# Designing a minibinder against a streptococcal SnoaL-like domain

The target was a SnoaL-like domain from Streptococcus: MTNLETLTLFFRAENQRDWKTCQKFLHTKIIWELHEQKVSIIHGIEDYLYKIQQAYRHNTVQFSRLHTFSTDENRIVTILKNDFSQLSCDIFEFENGLIVREYKYLL

The starting minibinder was: SGQDLLNRVKLRFNVLKFLREAIDKLPAKEKDEIESFKEAFLVFLDQFKKAAKKAKEEAPEVAEEVEKIKEEKEKVLKEVEEILERKRKA

Computed backbone of the complex, before any changes:
Amino acid sequence: MTNLETLTLFFRAENQRDWKTCQKFLHTKIIWELHEQKVSIIHGIEDYLYKIQQAYRHNTVQFSRLHTFSTDENRIVTILKNDFSQLSCDIFEFENGLIVREYKYLL
Amino acid sequence: SGQDLLNRVKLRFNVLKFLREAIDKLPAKEKDEIESFKEAFLVFLDQFKKAAKKAKEEAPEVAEEVEKIKEEKEKVLKEVEEILERKRKA
């Protein structure tokens, strides 16, 4: 399964709030750099899942990929757009088919 | 606050820099990916311009720093244009 196929399934699970499926695609040592008004660095799969679930705990907002491109075999850049037309730039890095690092720039 | 507005400009500039690095590494033969990049870059360039305009209008105290970032953005834009031209000719 390609990294792009993995990311597609991960995004689908995220939109469905299927965190058990999301977990299957995450490296246990994932690092998440969340860039909004402040930069937050989340370490490890447990804190990642806690943080992302908190972000969605009171909403049903859906998102889709507006643009996707690969810069090399282990990095995928995505531009995401949600139901409120808010954009983010999300960069995913992979190790052995698992997401090991994510950068999210919330616009 | 003026600092919050400046941080939003910096955030959008950082995305543009990341996109510049991404296109540099994208093989010239990946034509669909290059077209997707062009579309993505224009979206974020617009987002940068809107953030910079808002910061200067609402927080004159950060205007000088915003102008410095705009100058760096012009360098990034020129670099992206040069990279795209090289890939077109390849």

All structures and binding outcomes described here were computed rather than measured.

Trial 1. The edit was isoleucine in place of the binder's Asn14. One would expect this variant to bind more weakly than the incumbent, the best design so far, which here was the starting sequence. Asn14, on helix 1, had only grazed target Tyr105. The variant could not be placed on the target with confidence, so the contacts left the loss unexplained.

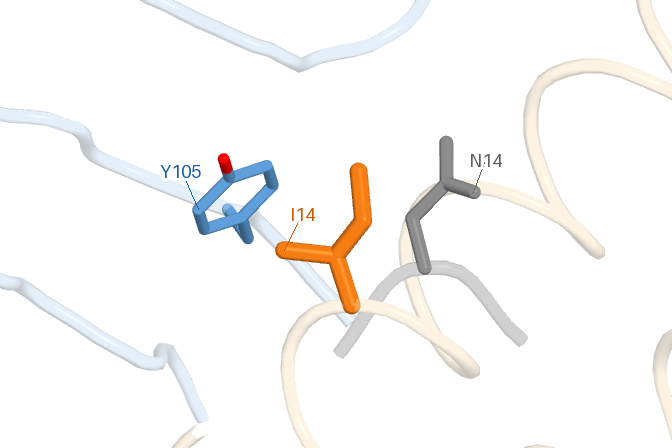
Isoleucine in place of binder Asn14 near target Tyr105, with the old side chain gray, the new one orange and the target's residues blue. Here and below, any dashes link polar atoms that lie close in one sampled model; the text follows the consensus of the predictions, so the two can differ.

Trial 2. Helix 2 received aspartate in place of Glu33 and tyrosine in place of Phe44. Honestly, the mutant looked like a step backward in the predictions. Glu33 had rested on target Phe69, and Phe44 on target Ile79, Cys89 and Leu107. No reliable complex emerged, but a shorter acid may have reached less well, or the added hydroxyl may have suited that nonpolar patch poorly.

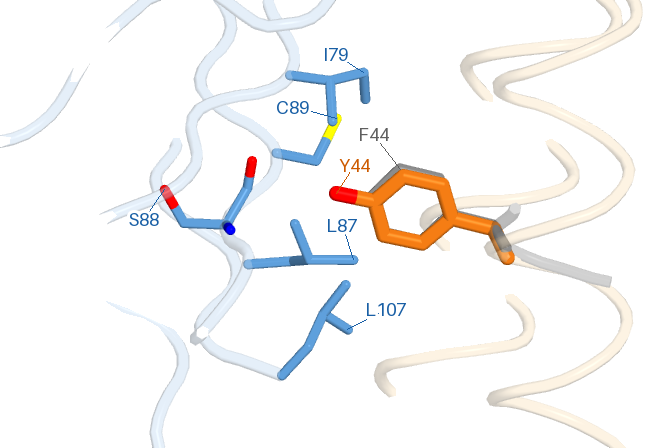
Tyrosine in place of binder Phe44, with target Ile79, Leu87, Cys89 and Leu107.

Trial 3. The binder with valine in place of Phe18, arginine in place of Glu33 and tyrosine in place of Phe44 was predicted to bind far less avidly than the incumbent. Besides revisiting positions 33 and 44, it removed a helix 1 ring that had lain against target Arg75 and Ile91. Its position on the target was uncertain, and no single edit could be blamed.

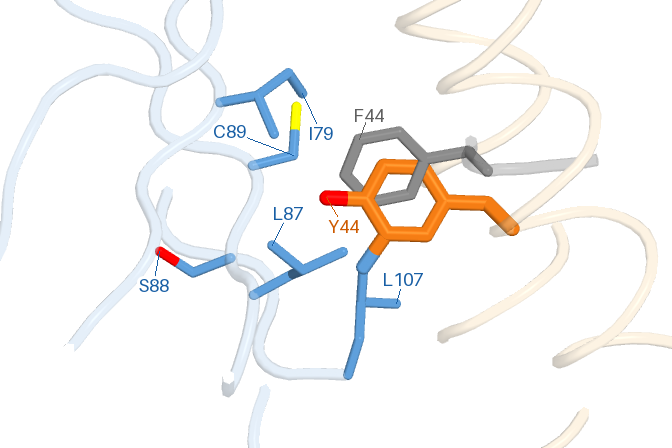
Tyrosine in place of binder Phe44 in the trial 3 variant, near target Ile79, Cys89 and Leu107.

Trial 4. Helix 1 took isoleucine in place of Val15. One would expect the variant to hold the target more weakly than the incumbent. Val15 had nestled against target Cys89 and Tyr105. Isoleucine is similarly branched and just one carbon larger, which suggested little spare room, although there was no dependable model to confirm a clash.

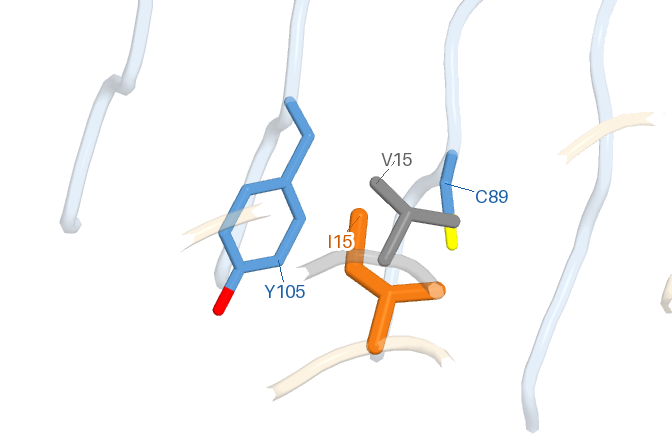
Isoleucine in place of binder Val15, beside target Cys89 and Tyr105.

Trial 5. The binder received lysine in place of Arg8 and tyrosine in place of both Val15 and Ala40. As modelled, this looked like a long step backward. Arg8 had merely brushed target Gln37, whereas Val15 had sat on target Cys89 and Tyr105, and Ala40, on helix 2, against target His67 and Ile79. Large rings at those small sites may have held the proteins apart, though the arrangement remained unresolved.

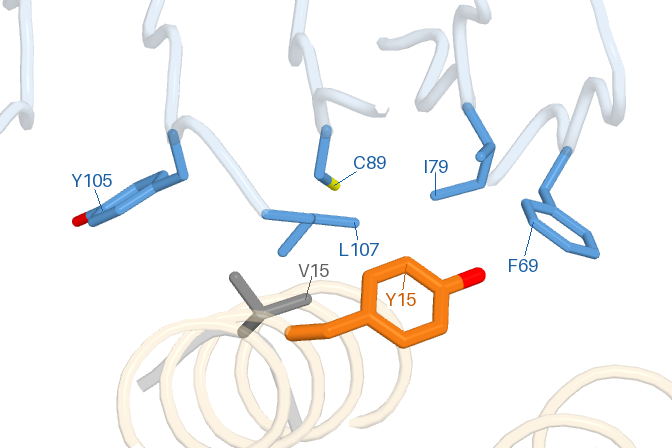
Tyrosine in place of binder Val15, among target Phe69, Ile79, Cys89, Tyr105 and Leu107.

Trial 6. The binder with tyrosine in place of Arg12, lysine in place of Ala40 and phenylalanine in place of Val43 was expected to bind much less avidly than the incumbent. Arg12 had leaned on target Leu107, and Val43 had skimmed target His67 and Leu87. A long, charged lysine facing target Ile79 was one plausible problem, but no trustworthy complex was available to check.

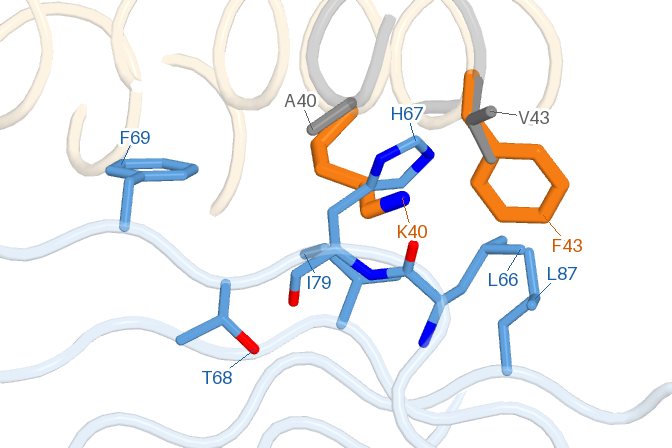
Lysine and phenylalanine in place of binder Ala40 and Val43, laid onto the earlier design's pose near target His67, Ile79 and Leu87.

Trial 7. Helix 2 took phenylalanine in place of Glu33 and valine in place of Ser36. One would expect far weaker binding than the incumbent's. Glu33 had met target Phe69, while Ser36 had only fringe contact with target His67, Thr68 and Phe69. The variant found no clear placement. Perhaps this edge of the site needed hydrogen-bonding side chains, which neither replacement supplied.

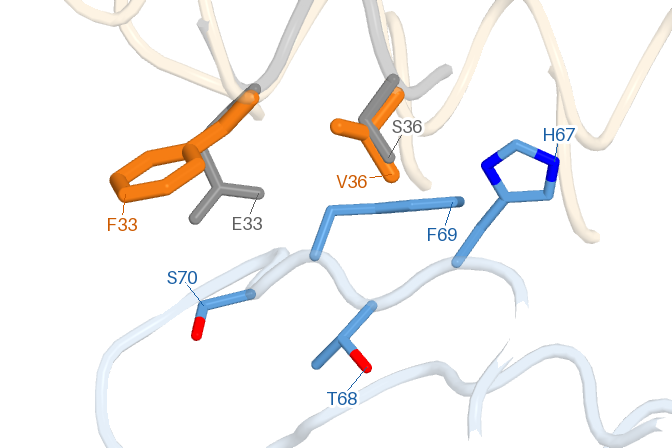
Phenylalanine and valine in place of binder Glu33 and Ser36, laid onto the earlier design's pose beside target His67 through Ser70.

Trial 8. The binder received arginine in place of Phe18 and tyrosine in place of Phe37. Honestly, the prediction looked like a large setback. Phe18 had touched target Arg75 and Ile91, and Phe37, on helix 2, target Phe69. The new arginine might have been repelled by target Arg75, but with paired edits and an uncertain structure, that remained a guess.

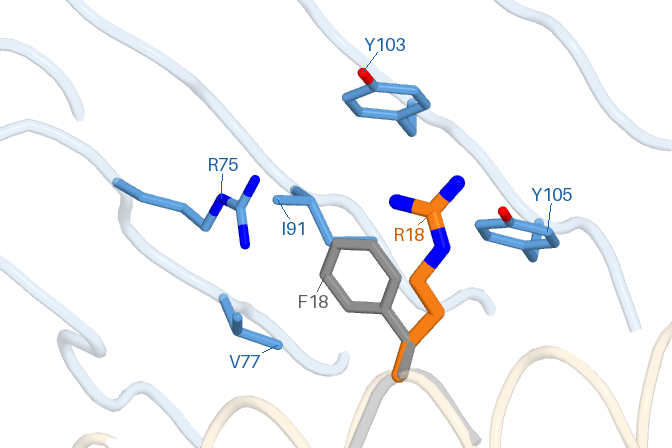
Arginine in place of binder Phe18, laid onto the earlier design's pose near target Arg75, Val77, Ile91 and Tyr105.

Trial 9. The binder with glutamate in place of Ala22 and methionine in place of Val43 was predicted to bind far more avidly, and became the incumbent. Ala22, on helix 1, had scarcely reached target Phe69 and Thr71. Glu22 formed a salt bridge with target Arg75, hydrogen-bonded to target Thr71, and packed against that threonine and target Val77. Met43 settled on target Leu66 and Leu87, while binder Leu11, Lys25 and Phe44 also gained contacts. Pairing an acid with the target's positive charge probably helped, although this trial did not separate the edits.

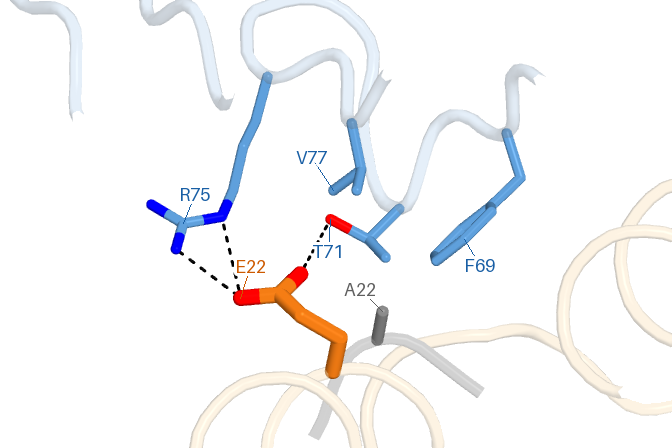
Glutamate in place of binder Ala22, with target Phe69, Thr71, Arg75 and Val77.

Trial 10. The binder took glutamate in place of Asp4 and alanine in place of Phe37. One would expect this variant to bind more tightly than the incumbent, and both edits were carried forward. Asp4, on helix 1, had hardly reached target Gln37; the longer Glu4 lay against that loop residue and hydrogen-bonded to it through a backbone group. Ala37 still contacted target Phe69, suggesting the binder's ring was dispensable. Binder Asn7 and Ser36 gained hydrogen bonds to the target's Gln37 and Thr68 backbone, respectively, while binder Glu39 lost one to target His67.

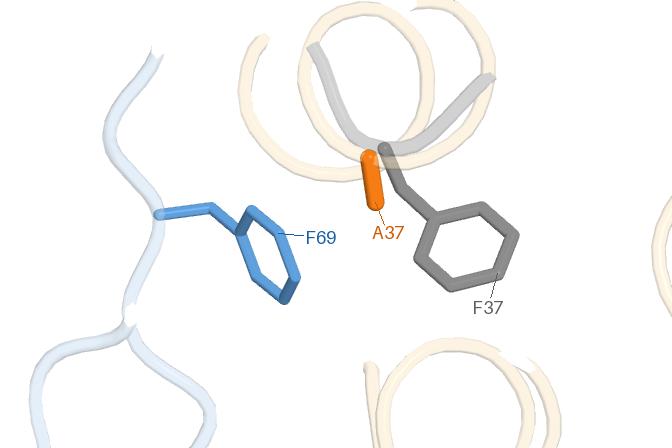
Alanine in place of binder Phe37, facing target Phe69.

Trial 11. The binder received valine in place of Leu19 and aspartate in place of Glu33. By prediction, the mutant looked like a big step backward. Leu19, on helix 1, had pressed on target Phe69, but Val19 made no consistent contact. Asp33 still met that ring but lacked the glutamate's hydrogen bond to the backbone of target Ser70. Hydrogen bonds to target Gln37 and binder Val15's contact with target Cys89 also vanished. Either replacement may have been too short.

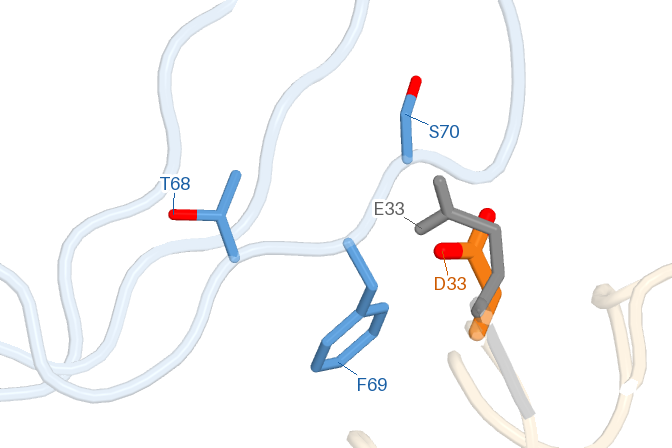
Aspartate in place of binder Glu33, beside target Thr68, Phe69 and Ser70.

Trial 12. The binder with asparagine in place of Lys25 and valine in place of Ala40 was computed to bind far less avidly than the incumbent. Lys25, on helix 1, had touched target Thr71 while lying near the like charge of target Arg75; Ala40 had rested on target Ile79. No convincing complex resulted. Lost packing or crowding at position 40 may have outweighed any relief from repulsion.

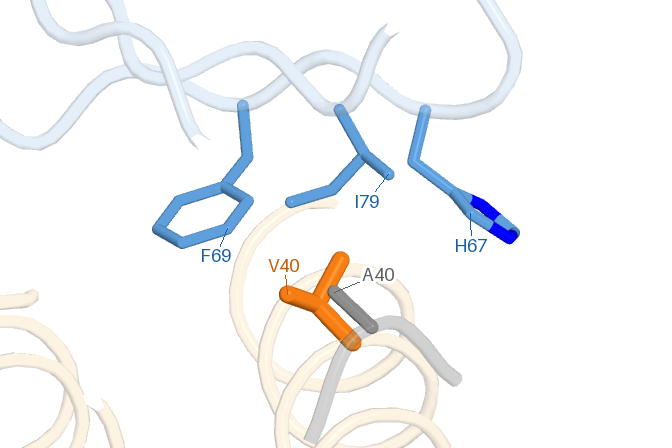
Valine in place of binder Ala40, with target His67, Phe69 and Ile79.

Trial 13. Helix 2 took valine in place of Phe44. One would expect the variant to bind more tightly, and it became the incumbent. The ring had spanned target Ile79, Leu87, Cys89 and Leu107, of which valine kept only Leu107. Binder Arg12 gained a hydrogen bond to that leucine's backbone and binder Met43 reached target His67, while binder Leu11 left target Leu107 and the hydrogen bonds to target Gln37 disappeared. Contacts alone did not explain the gain; perhaps less bulk let the helices seat more comfortably.

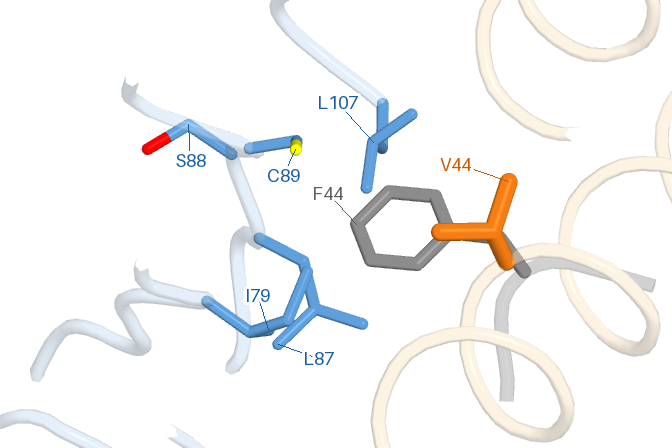
Valine in place of binder Phe44, with target Ile79, Leu87, Cys89 and Leu107.

Trial 14. Helix 2 received leucine in place of Ala37, aspartate in place of Glu39 and valine in place of Ala40. Honestly, the computed result looked like a major step backward. The original residues had met target Phe69, His67 and Ile79, respectively. The new geometry was unreliable, but enlarging both alanines may have lifted the helix off the target's strands.

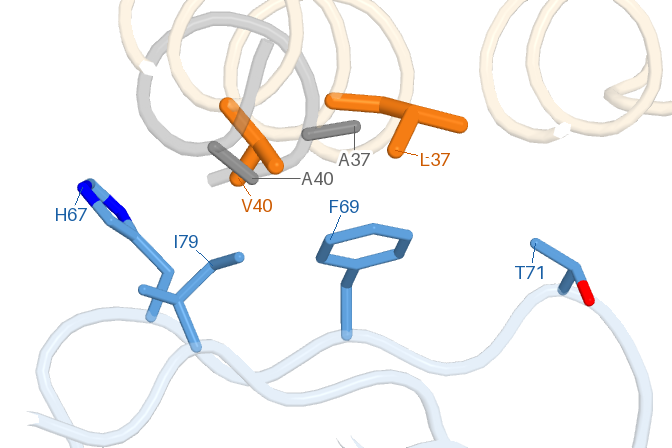
Valine and leucine in place of binder Ala40 and Ala37, near target His67, Phe69 and Ile79.

Trial 15. The binder with isoleucine in place of Glu4, methionine in place of Ala37 and leucine in place of Ala40 was predicted to bind much less avidly than the incumbent. Glu4 had lain against target Gln37, and the alanines against target Phe69 and Ile79. Without a well-defined complex the cause stayed open, though added bulk on helix 2 was again a suspect.

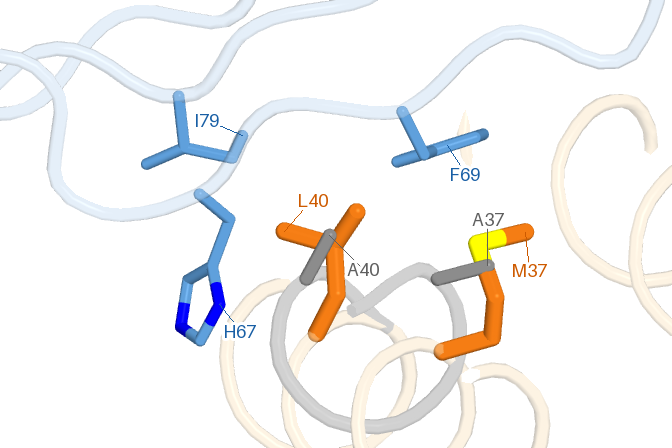
Leucine and methionine in place of binder Ala40 and Ala37, near target His67, Phe69 and Ile79.

Trial 16. A binder loop took aspartate in place of Leu26. One would expect this variant to bind far more weakly than the incumbent. Both side chains contacted target Thr71, although binder Lys25 no longer did after the edit. So small a change hardly accounted for the loss; partly burying a charge where leucine had been may have been costly.

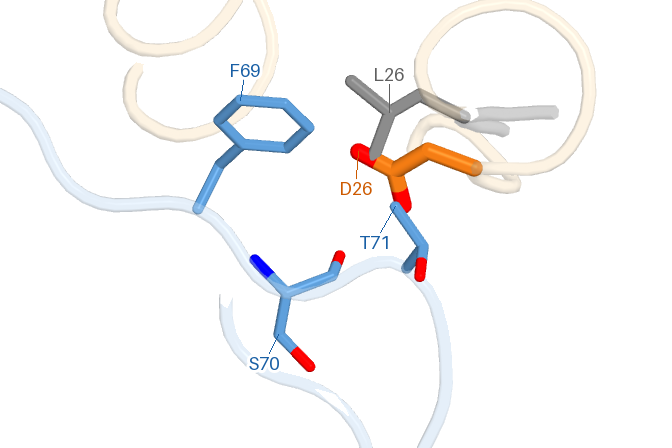
Aspartate in place of binder Leu26, beside target Phe69, Ser70 and Thr71.

Trial 17. The binder received isoleucine in place of Phe18, asparagine in place of Glu39 and valine in place of Met43. In the predictions this looked like an improvement, and all three edits were kept. Ile18 touched target Tyr105, where the ring had met target Val77 and Ile91. Asn39 retained contact with target His67, while Val43 only skirted methionine's former partners, target Leu66, His67 and Leu87. The hydrogen bonds to target Gln37 returned, and binder Glu22 regained target Val77. No edit could claim the credit, but methionine appeared unnecessary here.

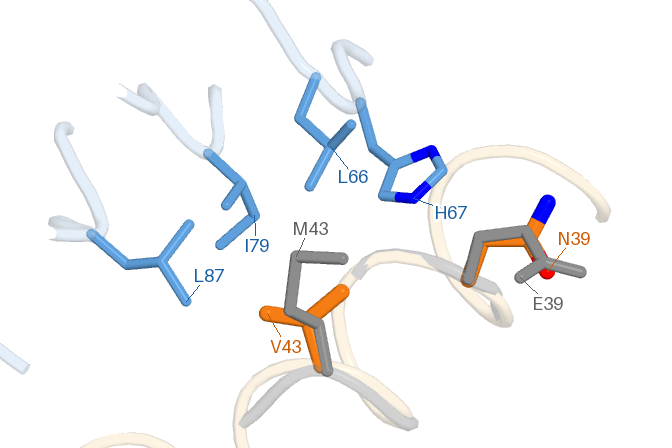
Valine and asparagine in place of binder Met43 and Glu39, with target Leu66, His67, Ile79 and Leu87.

Trial 18. The binder with arginine in place of Ser36 was expected to bind about as avidly as the incumbent, which was retained. Both residues hydrogen-bonded to the backbone of target Thr68, and arginine also lay against that threonine. The shared bond may have mattered more than the extra surface.

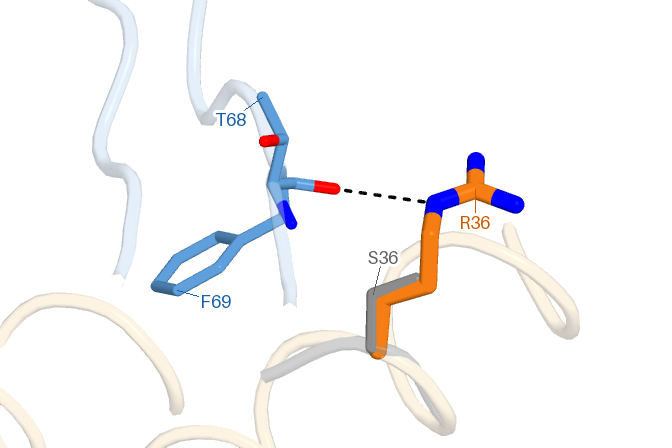
Arginine in place of binder Ser36, beside target Thr68 and Phe69.

The best design overall came from trial 17 and was predicted to bind far more tightly than the start. It differed by carrying Glu4, Ile18, Glu22, Ala37, Asn39 and Val44: SGQELLNRVKLRFNVLKILREEIDKLPAKEKDEIESAKNAFLVVLDQFKKAAKKAKEEAPEVAEEVEKIKEEKEKVLKEVEEILERKRKA

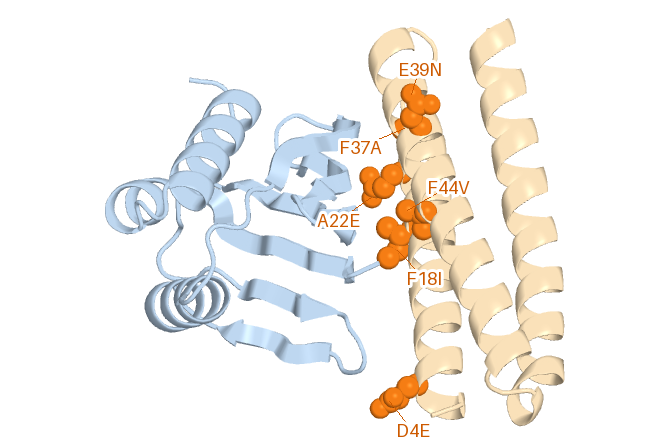
The final complex, with the target pale blue, the binder pale orange and side chains that differ from the start as orange spheres.

Against this target, the predictions favored modest nonpolar side chains over the strands: binder Val15 on target Cys89 and Tyr105, binder Ile18 on that same tyrosine, binder Leu19, Leu26 and Ala37 around target Phe69, and binder Ala40 on target Ile79. At binder position 44, facing target Leu107, they preferred valine to phenylalanine.

Around that core they favored polar partners, notably binder Glu22 paired with target Arg75 and Thr71. Binder Glu4 and Asn7 engaged target Gln37, while binder Arg12, Glu33 and Ser36 hydrogen-bonded to the target backbone at Leu107, Ser70 and Thr68, respectively.

Single edits argued against isoleucine at binder positions 14 and 15, and strongly against aspartate at 26. Every variant that enlarged binder Ala40 or replaced binder Glu33 was also predicted to bind more weakly, though always alongside other edits, so the predictions favored leaving both alone.